# Fitting a nanobody to a mixed acidic and nonpolar site on a HIT family protein

The site on this HIT family protein, from unclassified Candidatus Dependentiae, posed a problem of mixed chemistry. A short strand and its adjoining loops placed acidic side chains close to nonpolar ones, with a helix alongside. A binder covering such a surface has to bury the nonpolar groups while leaving the charged and polar ones with water or suitable partners.

Target sequence: MVQGEKSIFSKIIAHEISAKIIAETDDLIVIEDIAPKAEIHYLIIPKKEIRDVQSFHQGDFVLAGKMFEMAQQLSRTIPGAEQFRLVINSGEKVGQKVFHLHMHFLAGKMFFKDVV

Starting binder, a 114-residue nanobody (VHH): DVQLQESGGGLVQAGGSLRLSCAASGSALSDYVTGWWRQAPGKEREFVARILRSGTINLADSVKGRFTISIDSAENTLALQMNRLKPEDTAVYYCFASRFVQYWGQGTQVTVSS

Predicted complex (target, then binder):
């Protein structure tokens, strides 16, 4: 976690920086990715600034359940999202660039070749 | 699903007050994150205020101390009390409610003359 500075996602949650917001609950915000890798590419983001999956404390695991519930609901409400890929890059070495936990929701045609 | 309809907009002189109302039907507003955004001519939509289901309120810095947001659960309405209005508050004001989908009203015009 960067000391003394909010992540870009925390700034979006506080409405200090604009983003295309898809959904919001007390604990989560869902935004469009600005560089989409699929026809549908959202980020499901806990409002609590948790760096990565490795940084979860005991009480934080309820947020993972809420993030999966959000993915399920997006798949039910967004045309073309009935099937989807969920990706969390947890660590800089595997491609995490913003150190505020976020889960990619990808649906429709992928613009990349699958790695798994 | 929730349907939202704003009212209470109008023309007011600087320093005046307006109270916006947002009537909701289909679902209780208390089940949603609710609030107000506004859009001035030629600008992108701007956050004004929100109430979380927990009751936590967030206001944009530009309206703190001047605007108050509240829910009337009995009437299923969201209100925005706007005091000490300035010309820069001129915008279309949109009510929103969100959980897994965002719902928006059609907007109500607020015009503040100098």
């Amino acid at each position: 976690m960067v000391q003394g500075e909010k992540s870009i996602f925390s700034k979006i949650i506080a409405h200090e920086i604009s983003a295309k917001i898809i959904a919001e609950t007390d604990d989560l915000i869902v935004i469009e990715d600005i560089a989409p890798k699929a026809e549908i590419h959202y980020l499901i983001i806990p409002k609590k600034e948790i760096r990565d999956v490795q940084s979860f404390h005991q009480g934080d695991f309820v947020l993972a359940g809420k993030m999966f519930e959000m993915a399920q609901q997006l798949s039910r409400t967004i045309p073309g999202a009935e099937q989807f890929r969920l990706v969390i890059n947890s660590g800089e070495k595997v491609g995490q660039k913003v150190f505020h936990l976020h889960m990619h929701f990808l649906a429709g045609k992928m613009f990349f070749k699958d790695v798994v | 699903d929730v349907q939202l309809q704003e009212s209470g907009g109008g023309l007011v002189q600087a320093g005046g007050s307006l109270r916006l109302s947002c009537a909701a039907s289909g679902s209780a507003l208390s089940d949603y994150v609710t609030g107000w955004w506004r859009q001035a001519p030629g600008k992108e939509r701007e956050f004004v205020a929100r109430i979380l289901r927990s009751g936590t309120i967030n206001l944009a810095d530009s309206v703190k101390g001047r605007f108050t947001i509240s829910i009337d659960s009995a009437e299923n309405t969201l209100a925005l009390q706007m005091n000490r209005l300035k010309p820069e508050d001129t915008a279309v004001y949109y009510c929103f409610a969100s959980r897994f989908v965002q719902y928006w009203g059609q907007g109500t015009q607020v015009t503040v003359s100098s």

Residues are numbered sequentially along each chain, not by an antibody numbering scheme. All structures and binding outcomes were estimated by computation, and none was measured.

In the starting model, the binder's CDR1 and CDR2 loops met the target around E24, T25 and D26, and its CDR3 ran from target I21 and E24 to the helix bearing E69, M70, Q73 and T77. Binder framework residues W37 and F47 lay against target H15, with W37 also reaching I21. Each candidate carried one mutation and was compared with the parent sequence, meaning the best design up to that point.

## 1. L52→R

L52→R gave a much worse predicted binder. In the parent sequence, this CDR2 leucine rested against target D26, whereas the arginine candidate had no reliable bound structure. A positive charge beside an aspartate can look attractive, but the position may need leucine's compact, nonpolar shape, and target K47 was a possible source of repulsion. Leucine was kept.

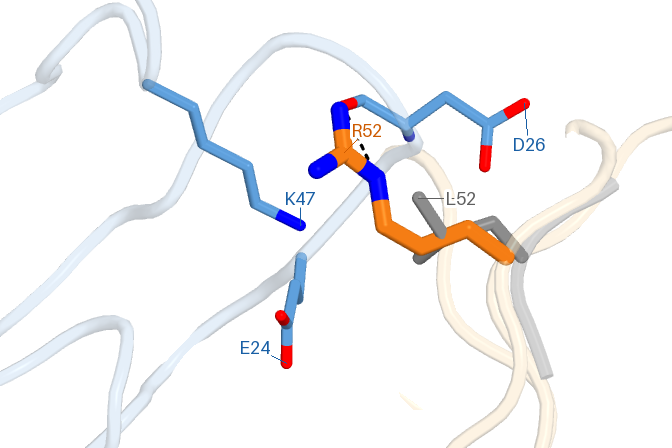
L52→R near target E24, D26 and K47, with the old side chain in gray, the new one in orange and the target's residues in blue. Only one of the repeated predictions is pictured each time, with dashes for its possible hydrogen bonds; a bond that most other predictions lack is treated as absent in the text.

## 2. F100→Q

In terms of predicted binding, F100→Q was a large step backward from the parent sequence. The CDR3 phenylalanine had lain against E69, M70 and Q73 on the target helix, and with glutamine the binder could not be placed with confidence. A flexible amide probably could not replace the broad, rigid face that the ring offered to those side chains. The mutation was dropped.

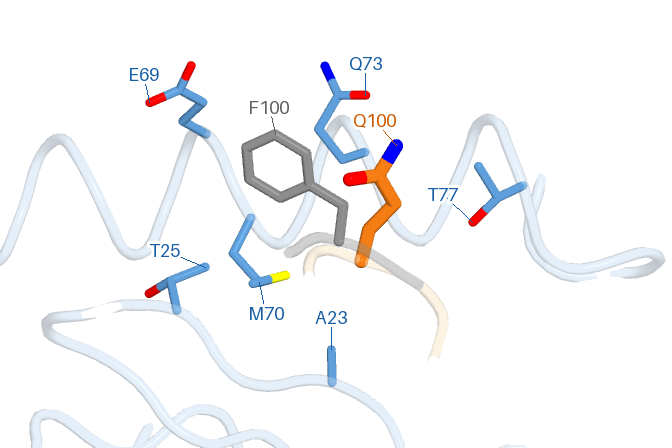
F100→Q beside target E69, M70, Q73 and T77.

## 3. V33→S

With V33→S, the modelled association with the target seemed to deteriorate sharply. Valine in CDR1 had nestled against target E24 and T25, but the serine candidate yielded no dependable complex. Although both target residues are polar, they also have carbon atoms to cover, and valine's particular size and shape may have suited that job. Valine stayed.

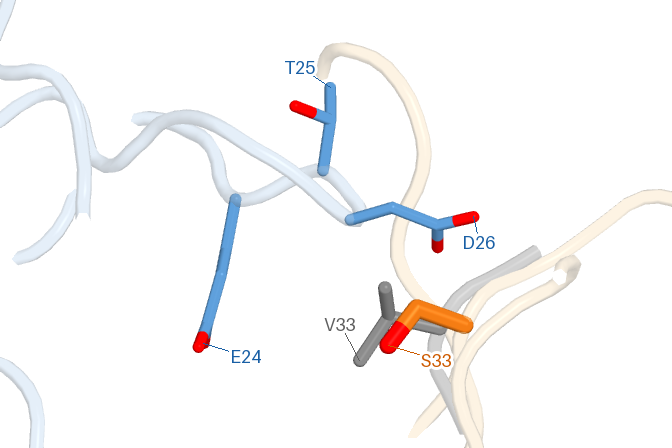
V33→S next to target E24, T25 and D26.

## 4. L52→K

Swapped into the parent sequence, L52→K severely impaired predicted binding. No credible binding arrangement emerged to replace the one in which leucine touched target D26. Lysine and arginine had now fared alike, suggesting that a long, positively charged side chain was a poor substitute for the branched hydrocarbon, even with an acid nearby. The candidate was set aside.

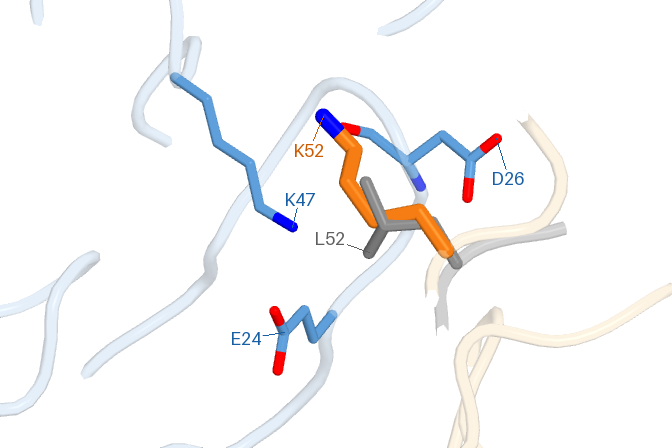
L52→K with target E24, D26 and K47.

## 5. S98→T

Grafting S98→T onto the parent sequence loosened its predicted grip on the target. The CDR3 serine had both touched target E24 and hydrogen-bonded to its backbone. Threonine kept the contact but lost the bond, and binder F100 lost touch with target E69. The added methyl group may have crowded a tight space, misaligning the hydroxyl and nudging the loop. Serine was retained.

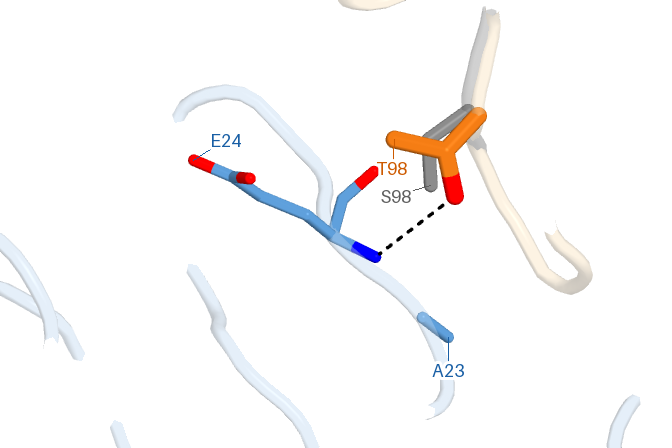
S98→T alongside target A23 and E24.

## 6. R53→H

R53→H made for a worse binder in the prediction. The CDR2 arginine had rested against target D26 while its main chain formed a hydrogen bond to that residue. Histidine preserved the bond but not the additional contact. The shorter, largely neutral ring probably offered the aspartate less surface and less electrostatic attraction, although no salt bridge had been modelled there. Arginine remained.

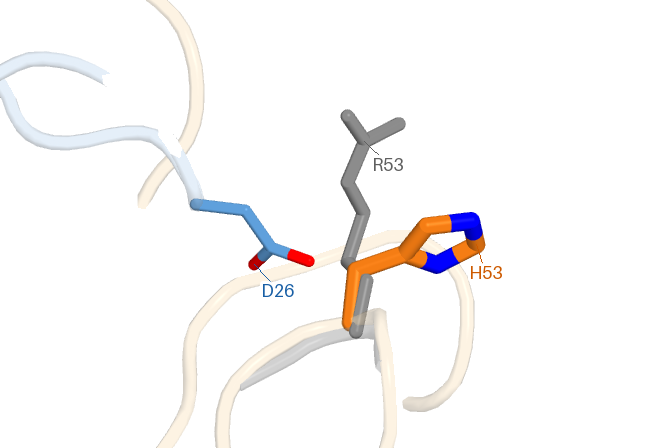
R53→H beside target D26.

## 7. S98→D

For predicted binding, S98→D was a major step back. Serine's hydrogen bond to the backbone of target E24 gave way to a candidate with no trustworthy bound position. Aspartate is bulkier, normally has no side-chain hydrogen to donate, and would bring a negative charge close to the glutamate. Any of these could have contributed, and the mutation was not kept.

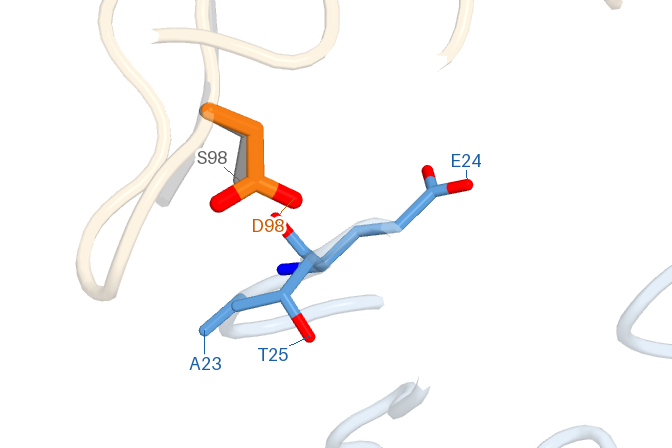
S98→D laid onto the earlier design's pose, near target A23, E24 and T25.

## 8. S54→P

With S54→P, the computed association appeared to weaken drastically. This CDR2 serine had used its main chain to hydrogen-bond to target D26, and the proline candidate gave no convincing complex. Proline lacks a backbone NH and restricts the shape of a loop, so it plausibly removed the bond or distorted the turn that presented it. The parent sequence stood.

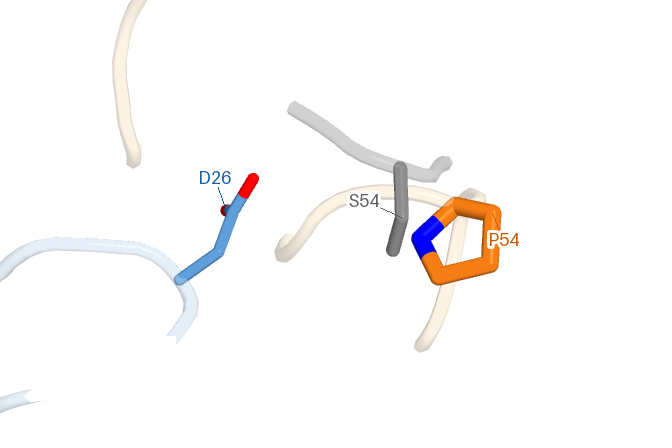
S54→P at target D26.

## 9. F100→M

Placed in the parent sequence, F100→M greatly impaired modelled binding. Phenylalanine had covered target E69, M70 and Q73, whereas methionine left the binder's placement uncertain. Because methionine is nonpolar and still fared like glutamine, hydrophobicity alone seemed insufficient. The flat, rigid ring was the likelier requirement, and phenylalanine was kept.

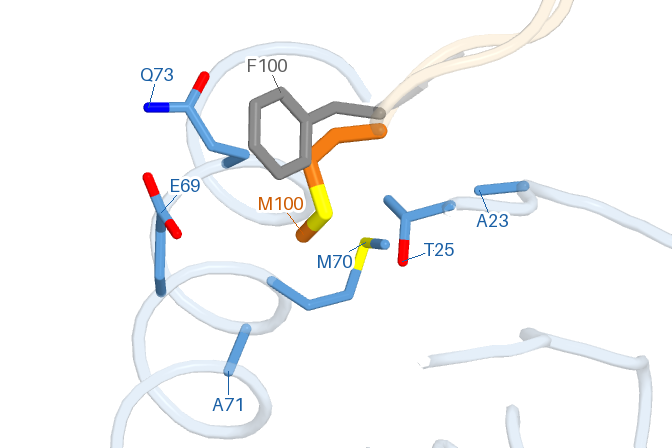
F100→M laid onto the earlier design's pose, near target T25, E69, M70 and Q73.

## 10. Q102→M

Introducing Q102→M into the parent sequence improved its predicted grip on the target. Glutamine at this CDR3 position had rested only against target I21. Methionine kept that contact, extended it to I22 and A23, and formed a backbone-to-backbone hydrogen bond with I22. Meanwhile, binder R99 lost its main-chain hydrogen bond with target E24.

A nonpolar side chain of similar length probably suited this hydrophobic stretch better than an amide, letting CDR3 settle against the strand in a way that outweighed the lost bond. This candidate became the parent sequence.

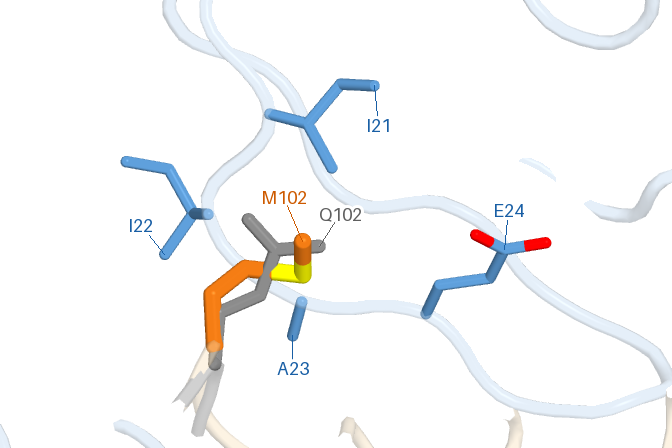
Q102→M along target I21, I22, A23 and E24.

## 11. V33→H

V33→H produced a far worse predicted binder than the new parent sequence. Valine had fitted against target E24 and T25, but no reliable complex was found with histidine. The ring could in principle hydrogen-bond to either residue, yet it is larger and more polar, and it probably did not fit the space. Valine was retained.

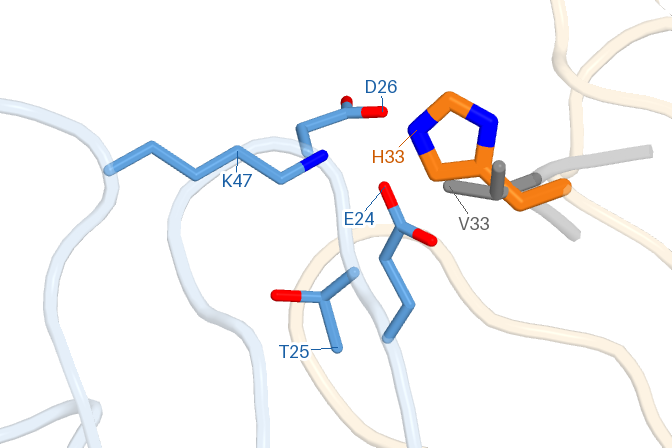
V33→H among target E24, T25, D26 and K47.

## 12. V33→I

In computed binding, V33→I fell far behind the parent sequence. Isoleucine keeps valine's branching and nonpolar character and adds just one carbon, yet the fit against target E24 and T25 gave way to an unresolved binding position. Taken with serine and histidine, this suggested a closely sized space that valine filled with little to spare. The mutation was discarded.

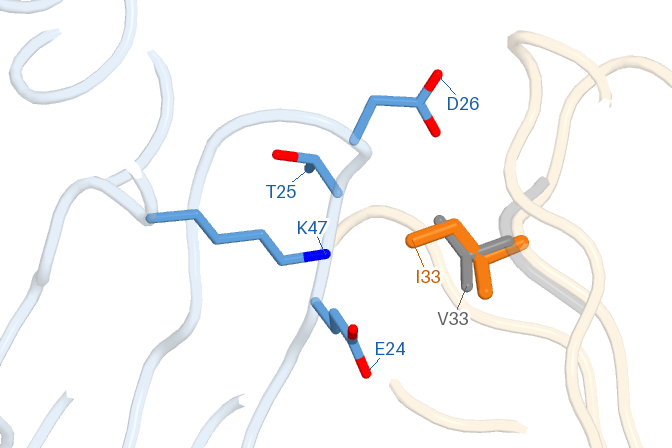
V33→I near target E24, T25, D26 and K47.

## 13. S98→Y

With S98→Y, the predicted association seemed to deteriorate severely. Serine had sat close to target E24 and bonded to its backbone, while the tyrosine candidate could not be positioned reliably. Tyrosine has a hydroxyl too, but carries it at the far end of a bulky ring. All the replacements here were larger than serine and all fared worse, which pointed to limited room. Serine stayed.

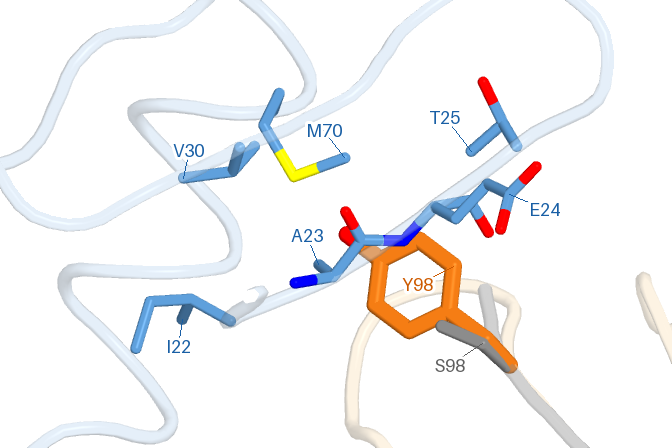
S98→Y laid onto the earlier design's pose, near target I22, A23, E24, T25 and M70.

## 14. S54→H

Swapped into the parent sequence, S54→H impaired predicted binding. Histidine maintained serine's main-chain hydrogen bond to target D26, so the contacts did not explain the decline. The penalty was milder than proline's had been, consistent with that bond mattering while the turn also preferred serine for some other reason. The mutation was not carried forward.

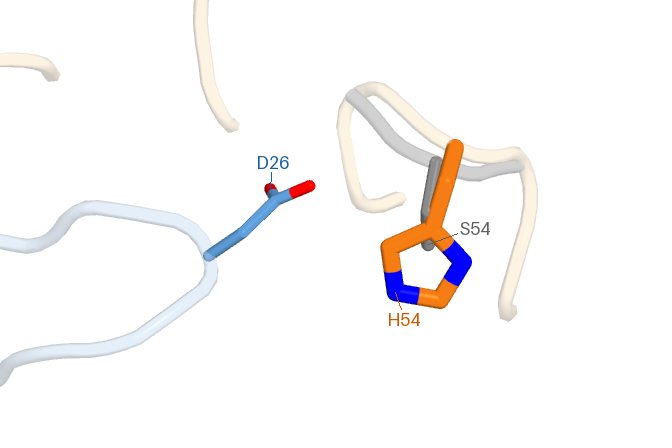
S54→H next to target D26.

## 15. R99→P

Grafting R99→P onto the parent sequence greatly loosened its modelled grip. By this stage the CDR3 arginine only grazed target A23, E24, T25 and M70, yet with proline no dependable bound structure remained. Lost contacts seemed too small an explanation. More likely, proline constrained the backbone between binder S98 and F100, both of which engaged the target directly. Arginine was kept.

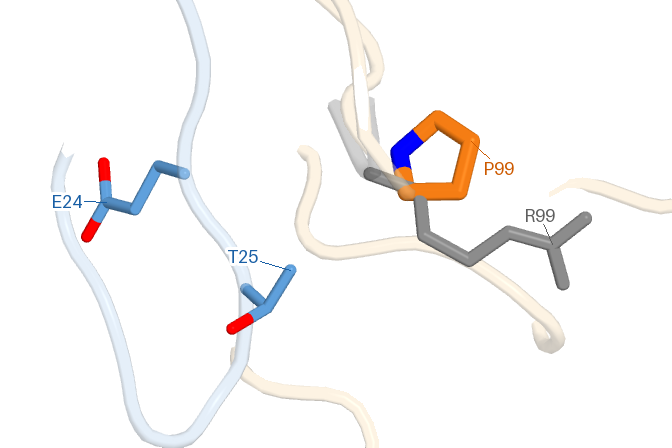
R99→P beside target E24 and T25.

## 16. R50→A

R50→A yielded a much poorer predicted binder. This CDR2 arginine had hydrogen-bonded to target H15 and to the backbone of I13, and it lay against E24, forming a salt bridge. Alanine could supply none of that, and its complex could not be modelled with confidence. The network apparently outweighed any repulsion between the arginine and nearby target K47. The candidate was rejected.

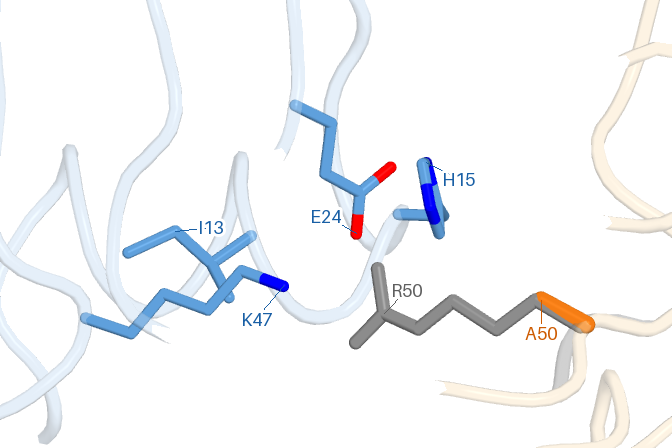
R50→A laid onto the earlier design's pose, with target I13, H15, E24 and K47.

## 17. V101→A

In terms of predicted binding, V101→A was an improvement over the parent sequence. This CDR3 valine had touched target T77 in the starting design, but by now it merely brushed I22 and A23, and alanine did the same. The contacts therefore did not account for the gain, though a smaller side chain may have eased the loop's fit beside binder M102. The mutation was kept.

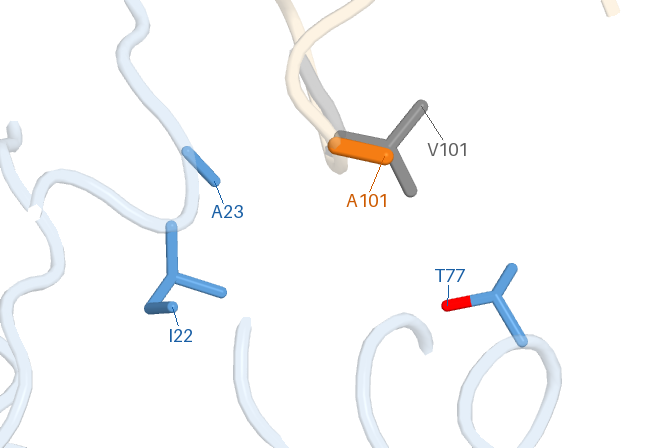
V101→A near target I22, A23 and T77.

## The resulting design

The best design combined Q102→M and V101→A, both in CDR3. Its predicted binding was far better than that of the starting nanobody, and its interface was modelled with confidence.

Final sequence: DVQLQESGGGLVQAGGSLRLSCAASGSALSDYVTGWWRQAPGKEREFVARILRSGTINLADSVKGRFTISIDSAENTLALQMNRLKPEDTAVYYCFASRFAMYWGQGTQVTVSS

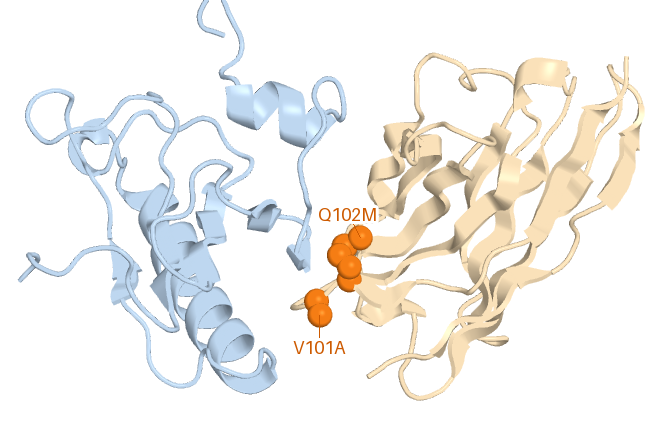
The whole final complex, with the target in pale blue, the binder in pale orange and the side chains that differ from the start as orange spheres.

## What the target wants from a binder

Around target E24, the predictions favored a precise fit. Binder R50 supplied the salt bridge and the hydrogen bonds to I13 and H15, small S98 reached the E24 backbone, and V33 fitted against E24 and T25. At target D26, they favored leucine at binder position 52, arginine at 53 and serine at 54, with the last two bonding through their main chains.

Elsewhere, the predictions favored nonpolar surface of the appropriate shape: an aromatic ring at binder position 100 against the target helix, methionine at 102 along target I21 to A23, and alanine over valine at 101. Binder W37 and F47 still covered target H15 in the final model, but neither was varied.

The changes to avoid, by the same predictions, were long positive side chains at binder position 52, flexible replacements for the ring at 100, added bulk or negative charge at 98, a smaller or larger residue at 33, truncation of R50, histidine at 53 or 54, and proline at 54 or 99.